# Fitting a nanobody to the Trp70 corner of a DUF429 protein

A tryptophan stands in a loop just past a short, greasy strand, and it gives this binding site its most recognizable feature. It belongs to the DUF429 domain-containing protein of Venatoribacter cucullus, and the sequence used here may be only one domain of that protein.

Target sequence: MTAAVVFCHPTWQFECYPHPSLIECFGLPERLLYKKGDVAAKKSGQIQLANLLRQLEHSPRLPFVIGPEWAELLDAERIQGLRGKALKSNEDALDALVCLYIAALYALGSSGRLYGDTEQGYIWVPTGLCC

The binder was a nanobody, whose three variable loops (CDR1, CDR2 and CDR3) did most of the touching. Residues in both chains are numbered sequentially along the sequences shown.

Starting nanobody: DVQLVESGGGLVQPGGSLRLSCAASGRTSSIFWDGWFRQAPGKEREFVVAINVFGLRHDAVSLEGRFTISRDNAKNTVYLQINSLRPEDTAVYYCASTTKLILGGSSNEEEYNYWGQGTLVTVSS

The tryptophan is Trp70 of the target. Before it runs the strand Phe64-Val65-Ile66, flanked by loop residues Leu62, Pro63, Gly67 and Pro68. Beside these lies a helical surface made of Leu97, Leu100, Tyr101, Ala103, Ala104, Ala107 and Leu108. Almost all of it is apolar, and the alanines leave shallow room for a partner's side chains.

In the starting design, CDR3 covered the strand and Trp70, while Phe32 of CDR1 and Val53 and Phe54 of CDR2 covered the helix. Both the structures and the binding effects described here were computed, not measured, and any of them may be mistaken.

## The Trp70 loop and its strand

The first mutant combined F32L, G104A and E111Y. The binder's Phe32 had rested against the target's Ala104 and Leu108. Gly104, in CDR3, had only light contact with Gly67, Glu69 and Trp70, and Glu111, later in the same loop, just reached Val65. The mutant's affinity for the target was estimated to be lower than that of the starting design, which remained the working design. Leu32 kept Leu108 but lost the target's Ala104, and Val53 let go of Leu108. The new alanine in the binder packed against Glu69 and Trp70 and formed a backbone-to-backbone hydrogen bond with Ile66, while Tyr111 settled on Val65. The contacts gained and lost do not explain the drop.

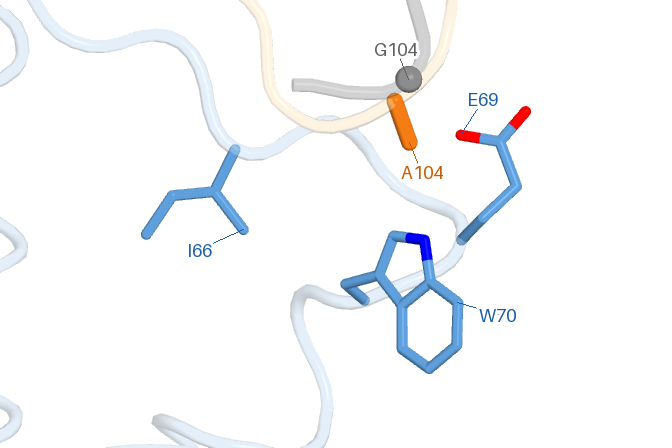
G104A in close-up, with the old side chain gray, the new one orange and the target's Ile66, Glu69 and Trp70 blue. Only one of the repeated predictions is pictured each time, with dashes for its possible hydrogen bonds; only those that persist from model to model count as bonds in the text.

The next mutant carried F54K, L101V and L103W. Phe54 had lain across Leu100, Ala103, Ala104 and Ala107 of the helix. Leu101 had packed on Leu62, Phe64, Leu100, Tyr101 and Ala104, with its backbone hydrogen-bonded to the backbones of Pro63 and Val65. Leu103 had leaned on Trp70, its backbone bonded to those of Val65 and Gly67. With these mutations, the overall complex was predicted to be much more loosely bound, and the working design stood. The model could not place this mutant reliably, so there were no new contacts to read. Setting a charged lysine against an apolar helix probably contributed, but the three mutations were not separated.

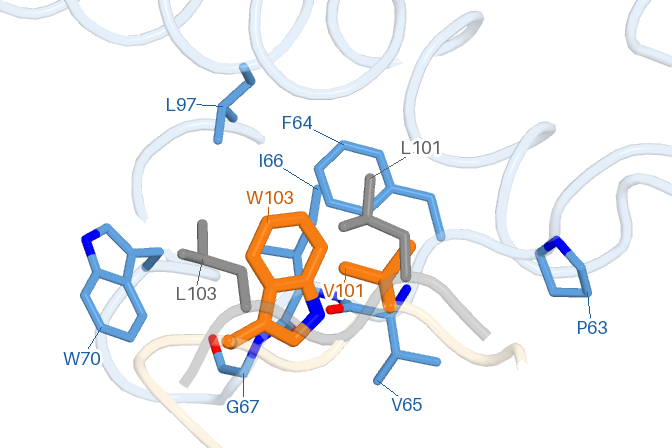
L103W and L101V, laid onto the earlier design's pose, near the target's Phe64, Val65, Trp70 and Leu97.

Then came I102V, G105P and E111Y, all in CDR3. Ile102 and Glu111 had each made only slight contact with Val65, and Gly105 had no steady contact with the target. In the event of these mutations, affinity was predicted to increase, so the mutant became the new working design. Val102 still grazed Val65, Pro105 came lightly against Glu69, and Tyr111 reached Val65, Gly67, Pro68 and Glu69. The larger aromatic side chain at 111 may have helped, although the same mutation had also been part of the first, weaker mutant.

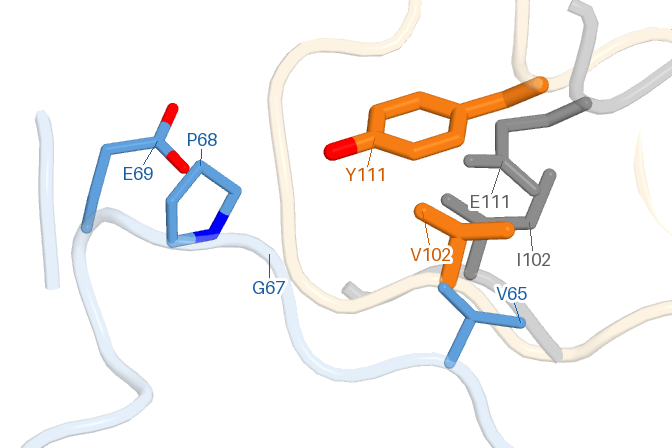
E111Y and I102V beside the target's Val65, Gly67, Pro68 and Glu69.

## The alanine face of the helix

I31V, F32L and F54I were tried together on that new background. Ile31, in CDR1, had only skimmed Leu108, and Phe32 had covered Ala104 and Leu108. Phe54 now sat on Phe7, Ala103, Ala104 and Ala107. Predicted binding by the mutant resembled that of the working design, which was kept. Val31 still skimmed Leu108, Leu32 held Leu108 alone, and Ile54 was left with light contact to Ala107. Val53 lost both Ala107 and Leu108, while Tyr111 packed more firmly on Val65. Why so much lost contact cost so little is not clear from the model.

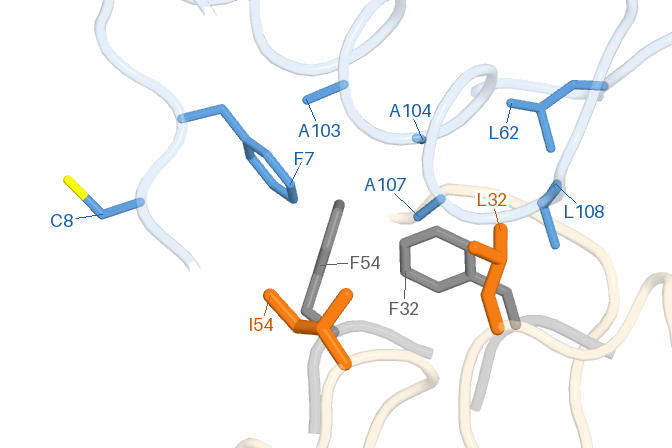
F54I and F32L against the target's Phe7, Ala104, Ala107 and Leu108.

A related mutant joined F32L and F54L with L101I. Phe32 and Phe54 had the helix contacts just described, and Leu101 had its packing on Leu62, Phe64, Leu100, Tyr101 and Ala104 plus its backbone bonds to Pro63 and Val65. The mutant's affinity was estimated to be far lower than that of the working design, which did not change. The whole pose shifted. Leu54 had no steady contact, and Ile101 kept its backbone bonds but lost Leu100 and Tyr101. Leu32 held only Leu108, Val53 again lost Ala107 and Leu108, and Tyr111 again gained Val65. Lost apolar contact at 54 and 101 together is a likely cause, though their shares cannot be divided.

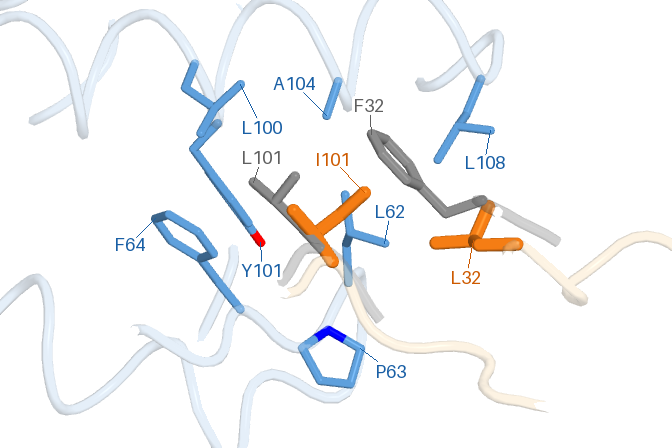
L101I and F32L near the target's Leu62, Phe64, Leu100, Tyr101 and Leu108.

The following mutant paired I31V with P105T. Ile31 had light contact with Leu108, and Pro105 had light contact with Glu69. With both changed, the overall complex was predicted to be more loosely bound, and the working design stayed in place. Val31 and Thr105 touched the same target residues just as lightly as before, so the contacts do not account for the loss.

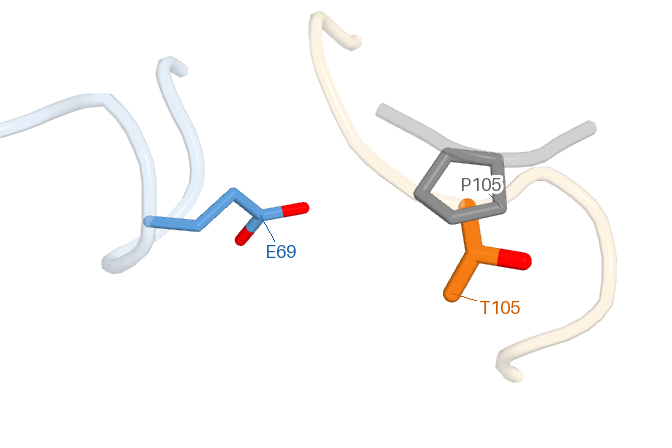
P105T beside the target's Glu69.

Two CDR2 mutations came next, N52D and L56N. Asn52 had no steady contact with the target, while Leu56 had packed on Phe7, at the margin of the site. In the event of this pair, affinity was predicted to rise, and the mutant was carried forward as the working design. Asp52 still had no steady contact, and Asn56 gave up Phe7. Phe32 loosened its hold on Leu108, while Tyr111 packed on Val65. That last contact might have helped, but neither mutation made it directly, and the gain remains largely unexplained.

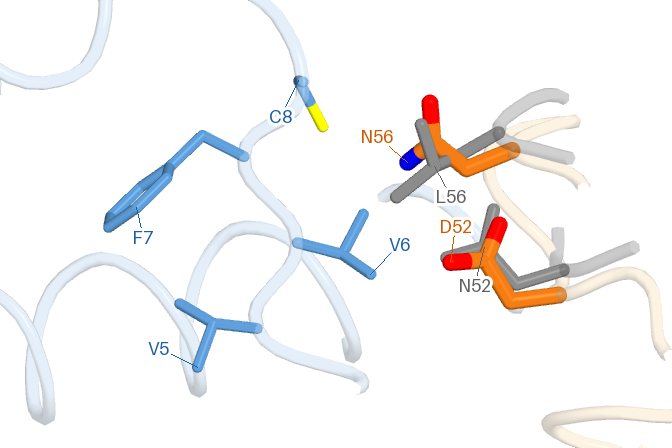
L56N and N52D in CDR2, with the target's Val5, Val6, Phe7 and Cys8.

## The Leu101 to Leu103 stretch

L103W returned, this time with S106N. Leu103 had packed on Ile66 and Trp70, with its backbone bonded to Val65 and Gly67, and Ser106 had no steady contact. Binding by this mutant was predicted to trail that of the working design, which was retained. Trp103 kept the backbone bonds and spread over Phe64, Ile66, Trp70, Leu97 and Leu100, while Asn106 touched nothing steadily. The broader contact did not bring a predicted gain; the tryptophan's bulk may have carried a cost that a contact list does not show.

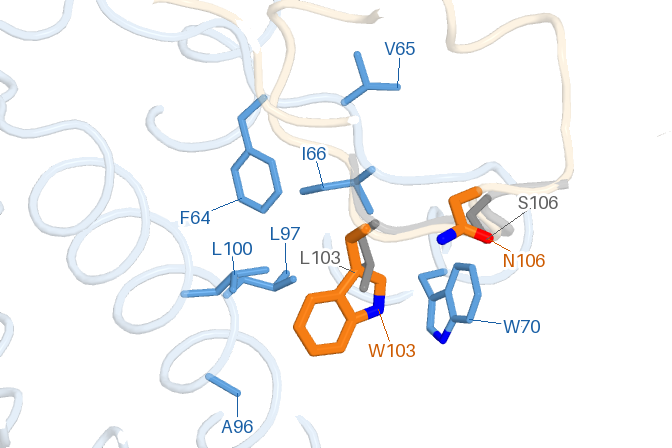
L103W and S106N near the target's Phe64, Ile66, Trp70, Leu97 and Leu100.

V53I, F54W and L103E were then combined. Val53 had packed on Ala107 and Leu108, Phe54 on Ala103, Ala104 and Ala107, and Leu103 on Ile66 and Trp70 with its two backbone bonds. The mutant's affinity was estimated to be far lower than that of the working design, which remained. No dependable pose emerged. A negative charge at 103, facing isoleucine and tryptophan, is a plausible contributor, but the two CDR2 mutations may also have mattered.

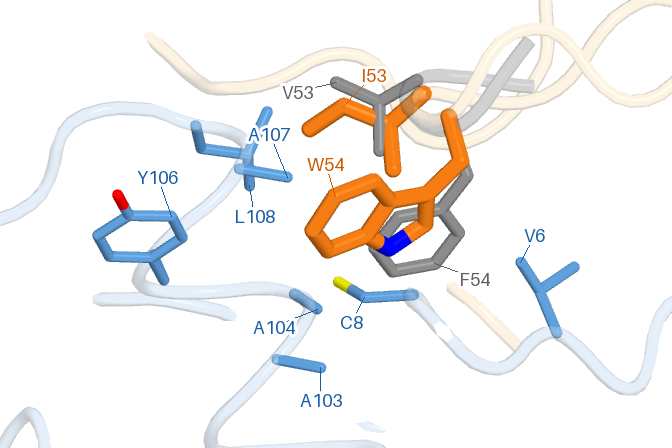
F54W and V53I, laid onto the earlier design's pose, by the target's Ala103, Ala104, Ala107 and Leu108.

The next mutant held T99R, L101F and S106G. Thr99 had brushed Leu62 and Pro63, Leu101 had its full set of packing and backbone contacts, and Ser106 had none that were steady. With these mutations, the overall complex was predicted to be much more loosely bound, and the working design was kept. Yet Arg99 brushed the same two residues, Phe101 reproduced every contact of Leu101, and Gly106 remained uninvolved. The contacts offer no explanation.

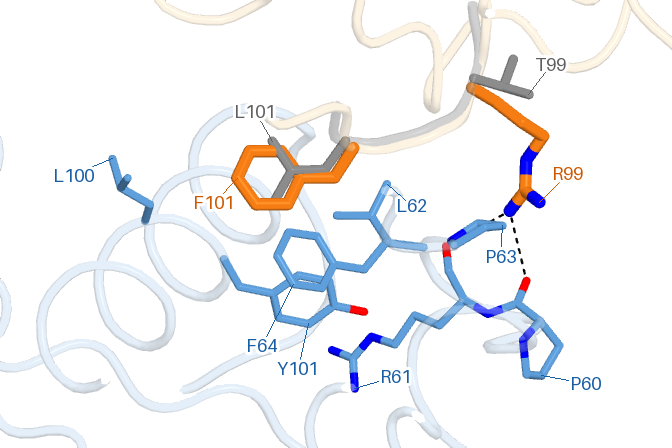
L101F and T99R beside the target's Leu62, Pro63, Phe64, Leu100 and Tyr101.

F32E and L103R put charges into two loops at once. Phe32 had by now only light contact with Ala104 and Leu108, while Leu103 still packed on Ile66 and Trp70 and held its backbone bonds. In the event of this pair, affinity was predicted to fall sharply, so the working design did not change. The mutant could not be placed with confidence. Charged side chains are a poor match for these apolar surroundings, which probably explains at least part of the loss.

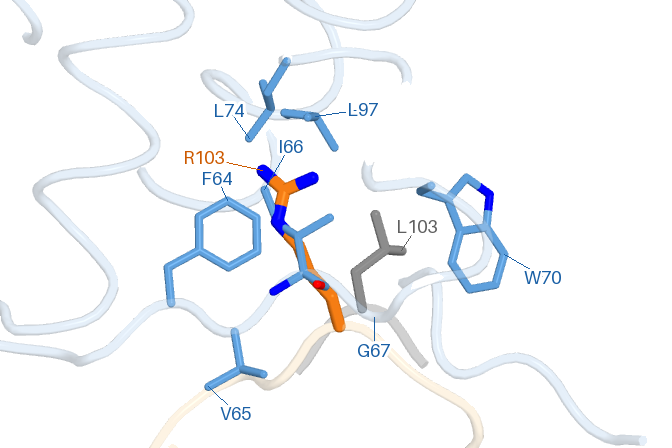
L103R, laid onto the earlier design's pose, near the target's Val65, Ile66, Gly67 and Trp70.

L101W was paired with G104R. Leu101 had packed between strand and helix as before, and Gly104 had light contact with Trp70. Binding by the mutant was predicted to trail that of the working design by a wide margin, and the design stood. Again the model gave no trustworthy placement. Both new side chains are much larger than the old ones, so crowding is a reasonable suspicion, though which mutation mattered more is unknown.

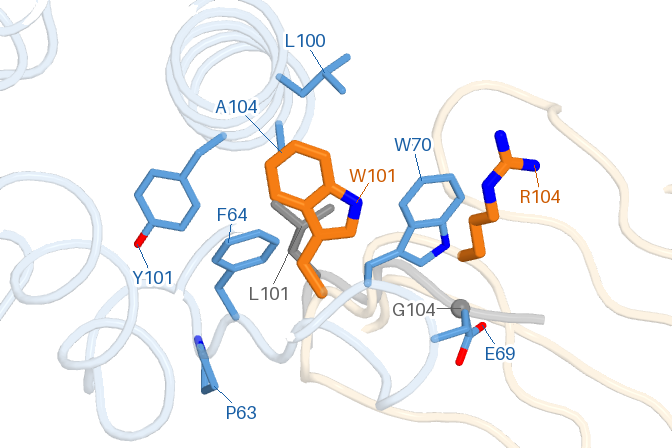
L101W and G104R around the target's Phe64, Trp70, Leu100, Tyr101 and Ala104.

## From Leu108 back to Val65

In CDR1, F32V was joined with W33T. Phe32 had only light contact with Ala104 and Leu108, and Trp33 had no steady contact with the target. The mutant's affinity was estimated to be higher than that of the working design, and it took over that role. Val32 packed on Leu108, while Thr33 remained without steady contact. The smaller apolar side chain at 32 may have suited Leu108 better, but W33T came with it and its effect is unknown.

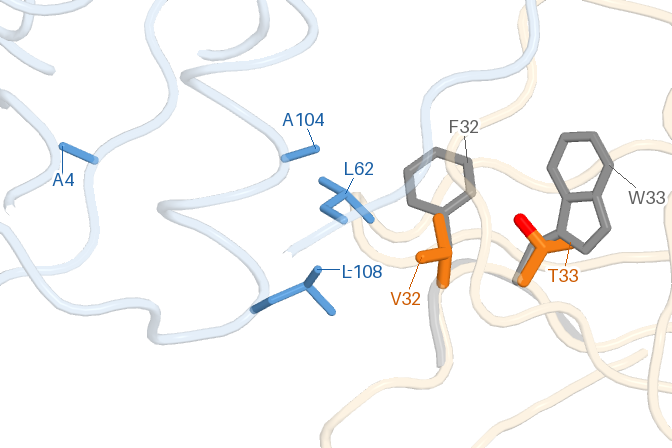
F32V and W33T, with the target's Leu62, Ala104 and Leu108.

K100R and Y112W followed in CDR3. Lys100 had packed on Pro63 and Val65, and Tyr112 had no steady contact. With both mutations, the overall complex was predicted to be far more loosely bound, leaving the working design as it was. Arg100 packed on the same two residues and Trp112 still lacked steady contact, but Leu101 lost Leu100. That single lost contact seems too little to explain so large a drop.

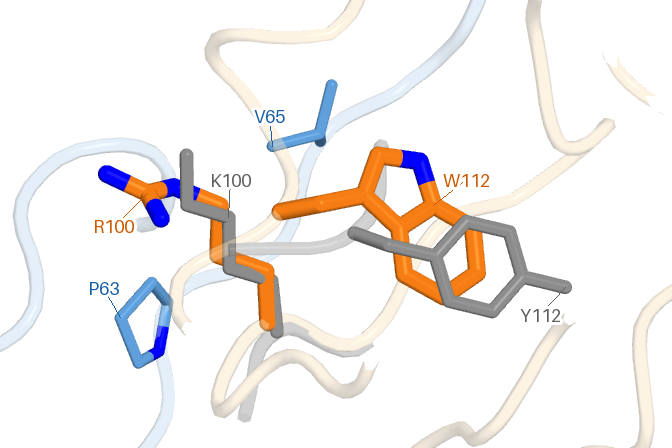
K100R and Y112W near the target's Pro63 and Val65.

Another mutant brought together F54Q, L101I and L103Y. Phe54 had covered Leu100, Ala103, Ala104 and Ala107. Leu101 had its strand and helix contacts, and Leu103 had Ile66, Trp70 and its backbone bonds. In the event of all three, affinity was predicted to drop heavily, and the working design was retained. Gln54 only grazed Ala107. Ile101 lost Leu100 but kept its other contacts, and Tyr103 exchanged Ile66 for Leu97 and Leu100 while keeping Trp70 and the backbone bonds. Val32 also came away from Leu108. The polar glutamine was probably a weak substitute for phenylalanine on the alanines, although the other mutations may share the blame.

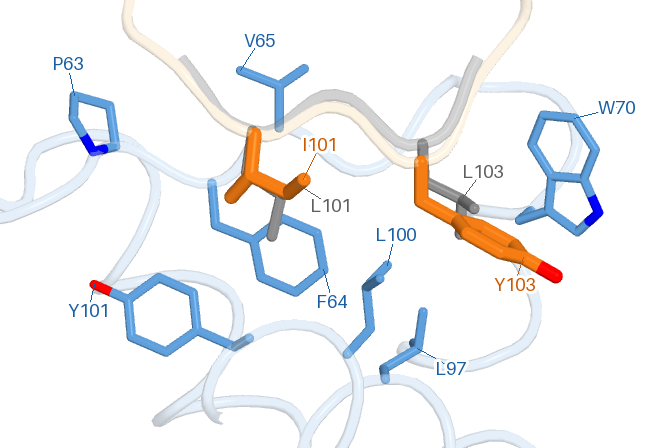
L101I and L103Y by the target's Phe64, Trp70, Leu97, Leu100 and Tyr101.

V53L and K100Q were tested as a pair. Val53 had packed on Ala107 and Leu108, and Lys100 on Pro63 and Val65. Predicted binding by the mutant resembled that of the working design, which was kept. Leu53 packed on Ala104 and Leu108, Gln100 stayed on Pro63 and Val65, and Val32 lost Leu108. Since glutamine is uncharged, the lysine's positive charge may not be essential here.

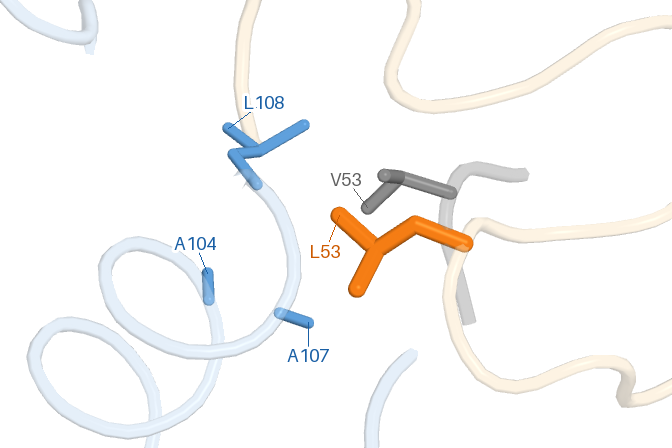
V53L against the target's Ala104, Ala107 and Leu108.

The last mutant combined F54H with Y111E. Phe54 had packed on Leu100, Ala103, Ala104 and Ala107, and Tyr111 on Val65. The mutant's affinity was estimated to be far lower than that of the working design, which stood unchanged. The His54 side chain formed a hydrogen bond to the backbone of Leu100 and packed on Leu100, Ala103 and Ala104, but lost Ala107. Glu111 still packed on Val65. Val53 gained Ala104, while Leu103 gained Phe64 and Leu100 and lost Ile66. Replacing two aromatic side chains with more polar ones probably suited these apolar surfaces poorly, despite the new hydrogen bond.

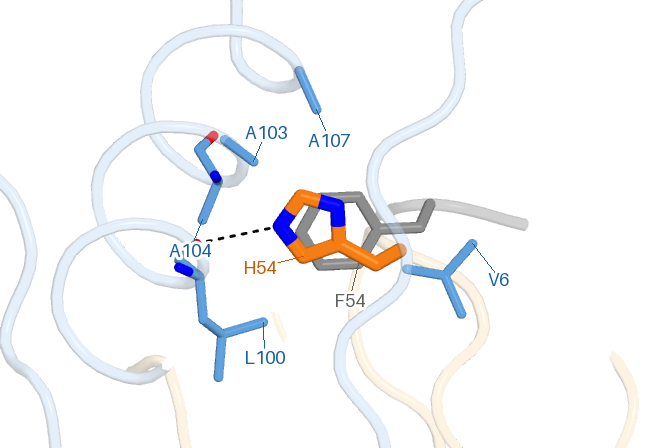
F54H near the target's Leu100, Ala103, Ala104 and Ala107.

The best design overall was therefore the one carrying I102V, G105P, E111Y, N52D, L56N, F32V and W33T. It was predicted to bind far more strongly than the starting nanobody, with a confidently modelled interface.

Final nanobody: DVQLVESGGGLVQPGGSLRLSCAASGRTSSIVTDGWFRQAPGKEREFVVAIDVFGNRHDAVSLEGRFTISRDNAKNTVYLQINSLRPEDTAVYYCASTTKLVLGPSSNEEYYNYWGQGTLVTVSS

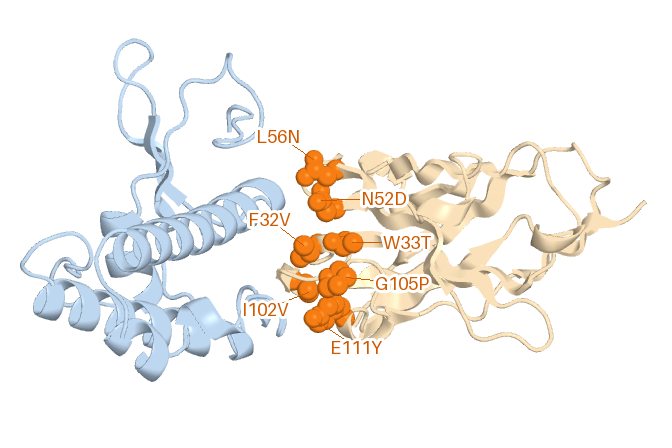
The whole final complex, with the target pale blue, the binder pale orange and the side chains that differ from the start shown as orange spheres.

## What this target wants from a binder

The predictions favor an apolar binder surface, anchored by leucines at 101 and 103. Leu101 fills the space between strand and helix; valine, isoleucine, phenylalanine and tryptophan there all appeared in much weaker mutants. Leu103 serves Ile66 and Trp70; tryptophan, tyrosine, glutamate and arginine all accompanied losses. None of these was tested alone, so the preference for leucine is consistent but not isolated.

Phenylalanine is the favored side chain at 54, over the helix alanines. Lysine, glutamine, histidine, leucine and tryptophan all came with large predicted losses, while isoleucine appeared in a mutant that held even. At 32, near Leu108, a small apolar valine was part of a gain, leucine gave mixed results, and glutamate came with a large loss. Valine or leucine looks acceptable at 53, whereas isoleucine appeared only in a much weaker mutant.

Near Val65, tyrosine at 111 is favored over glutamate, with some doubt because it appeared in both a stronger and a weaker mutant. Lysine or glutamine seems tolerable at 100, but arginine there came with a large loss. Keeping glycine at 104 is the cautious choice, since alanine and arginine both accompanied losses.

Above all, the predictions advise against placing charge on the helix or beside Trp70, and against judging a mutation by the contacts it adds. Several mutants kept or widened their contacts and were still predicted to bind less well.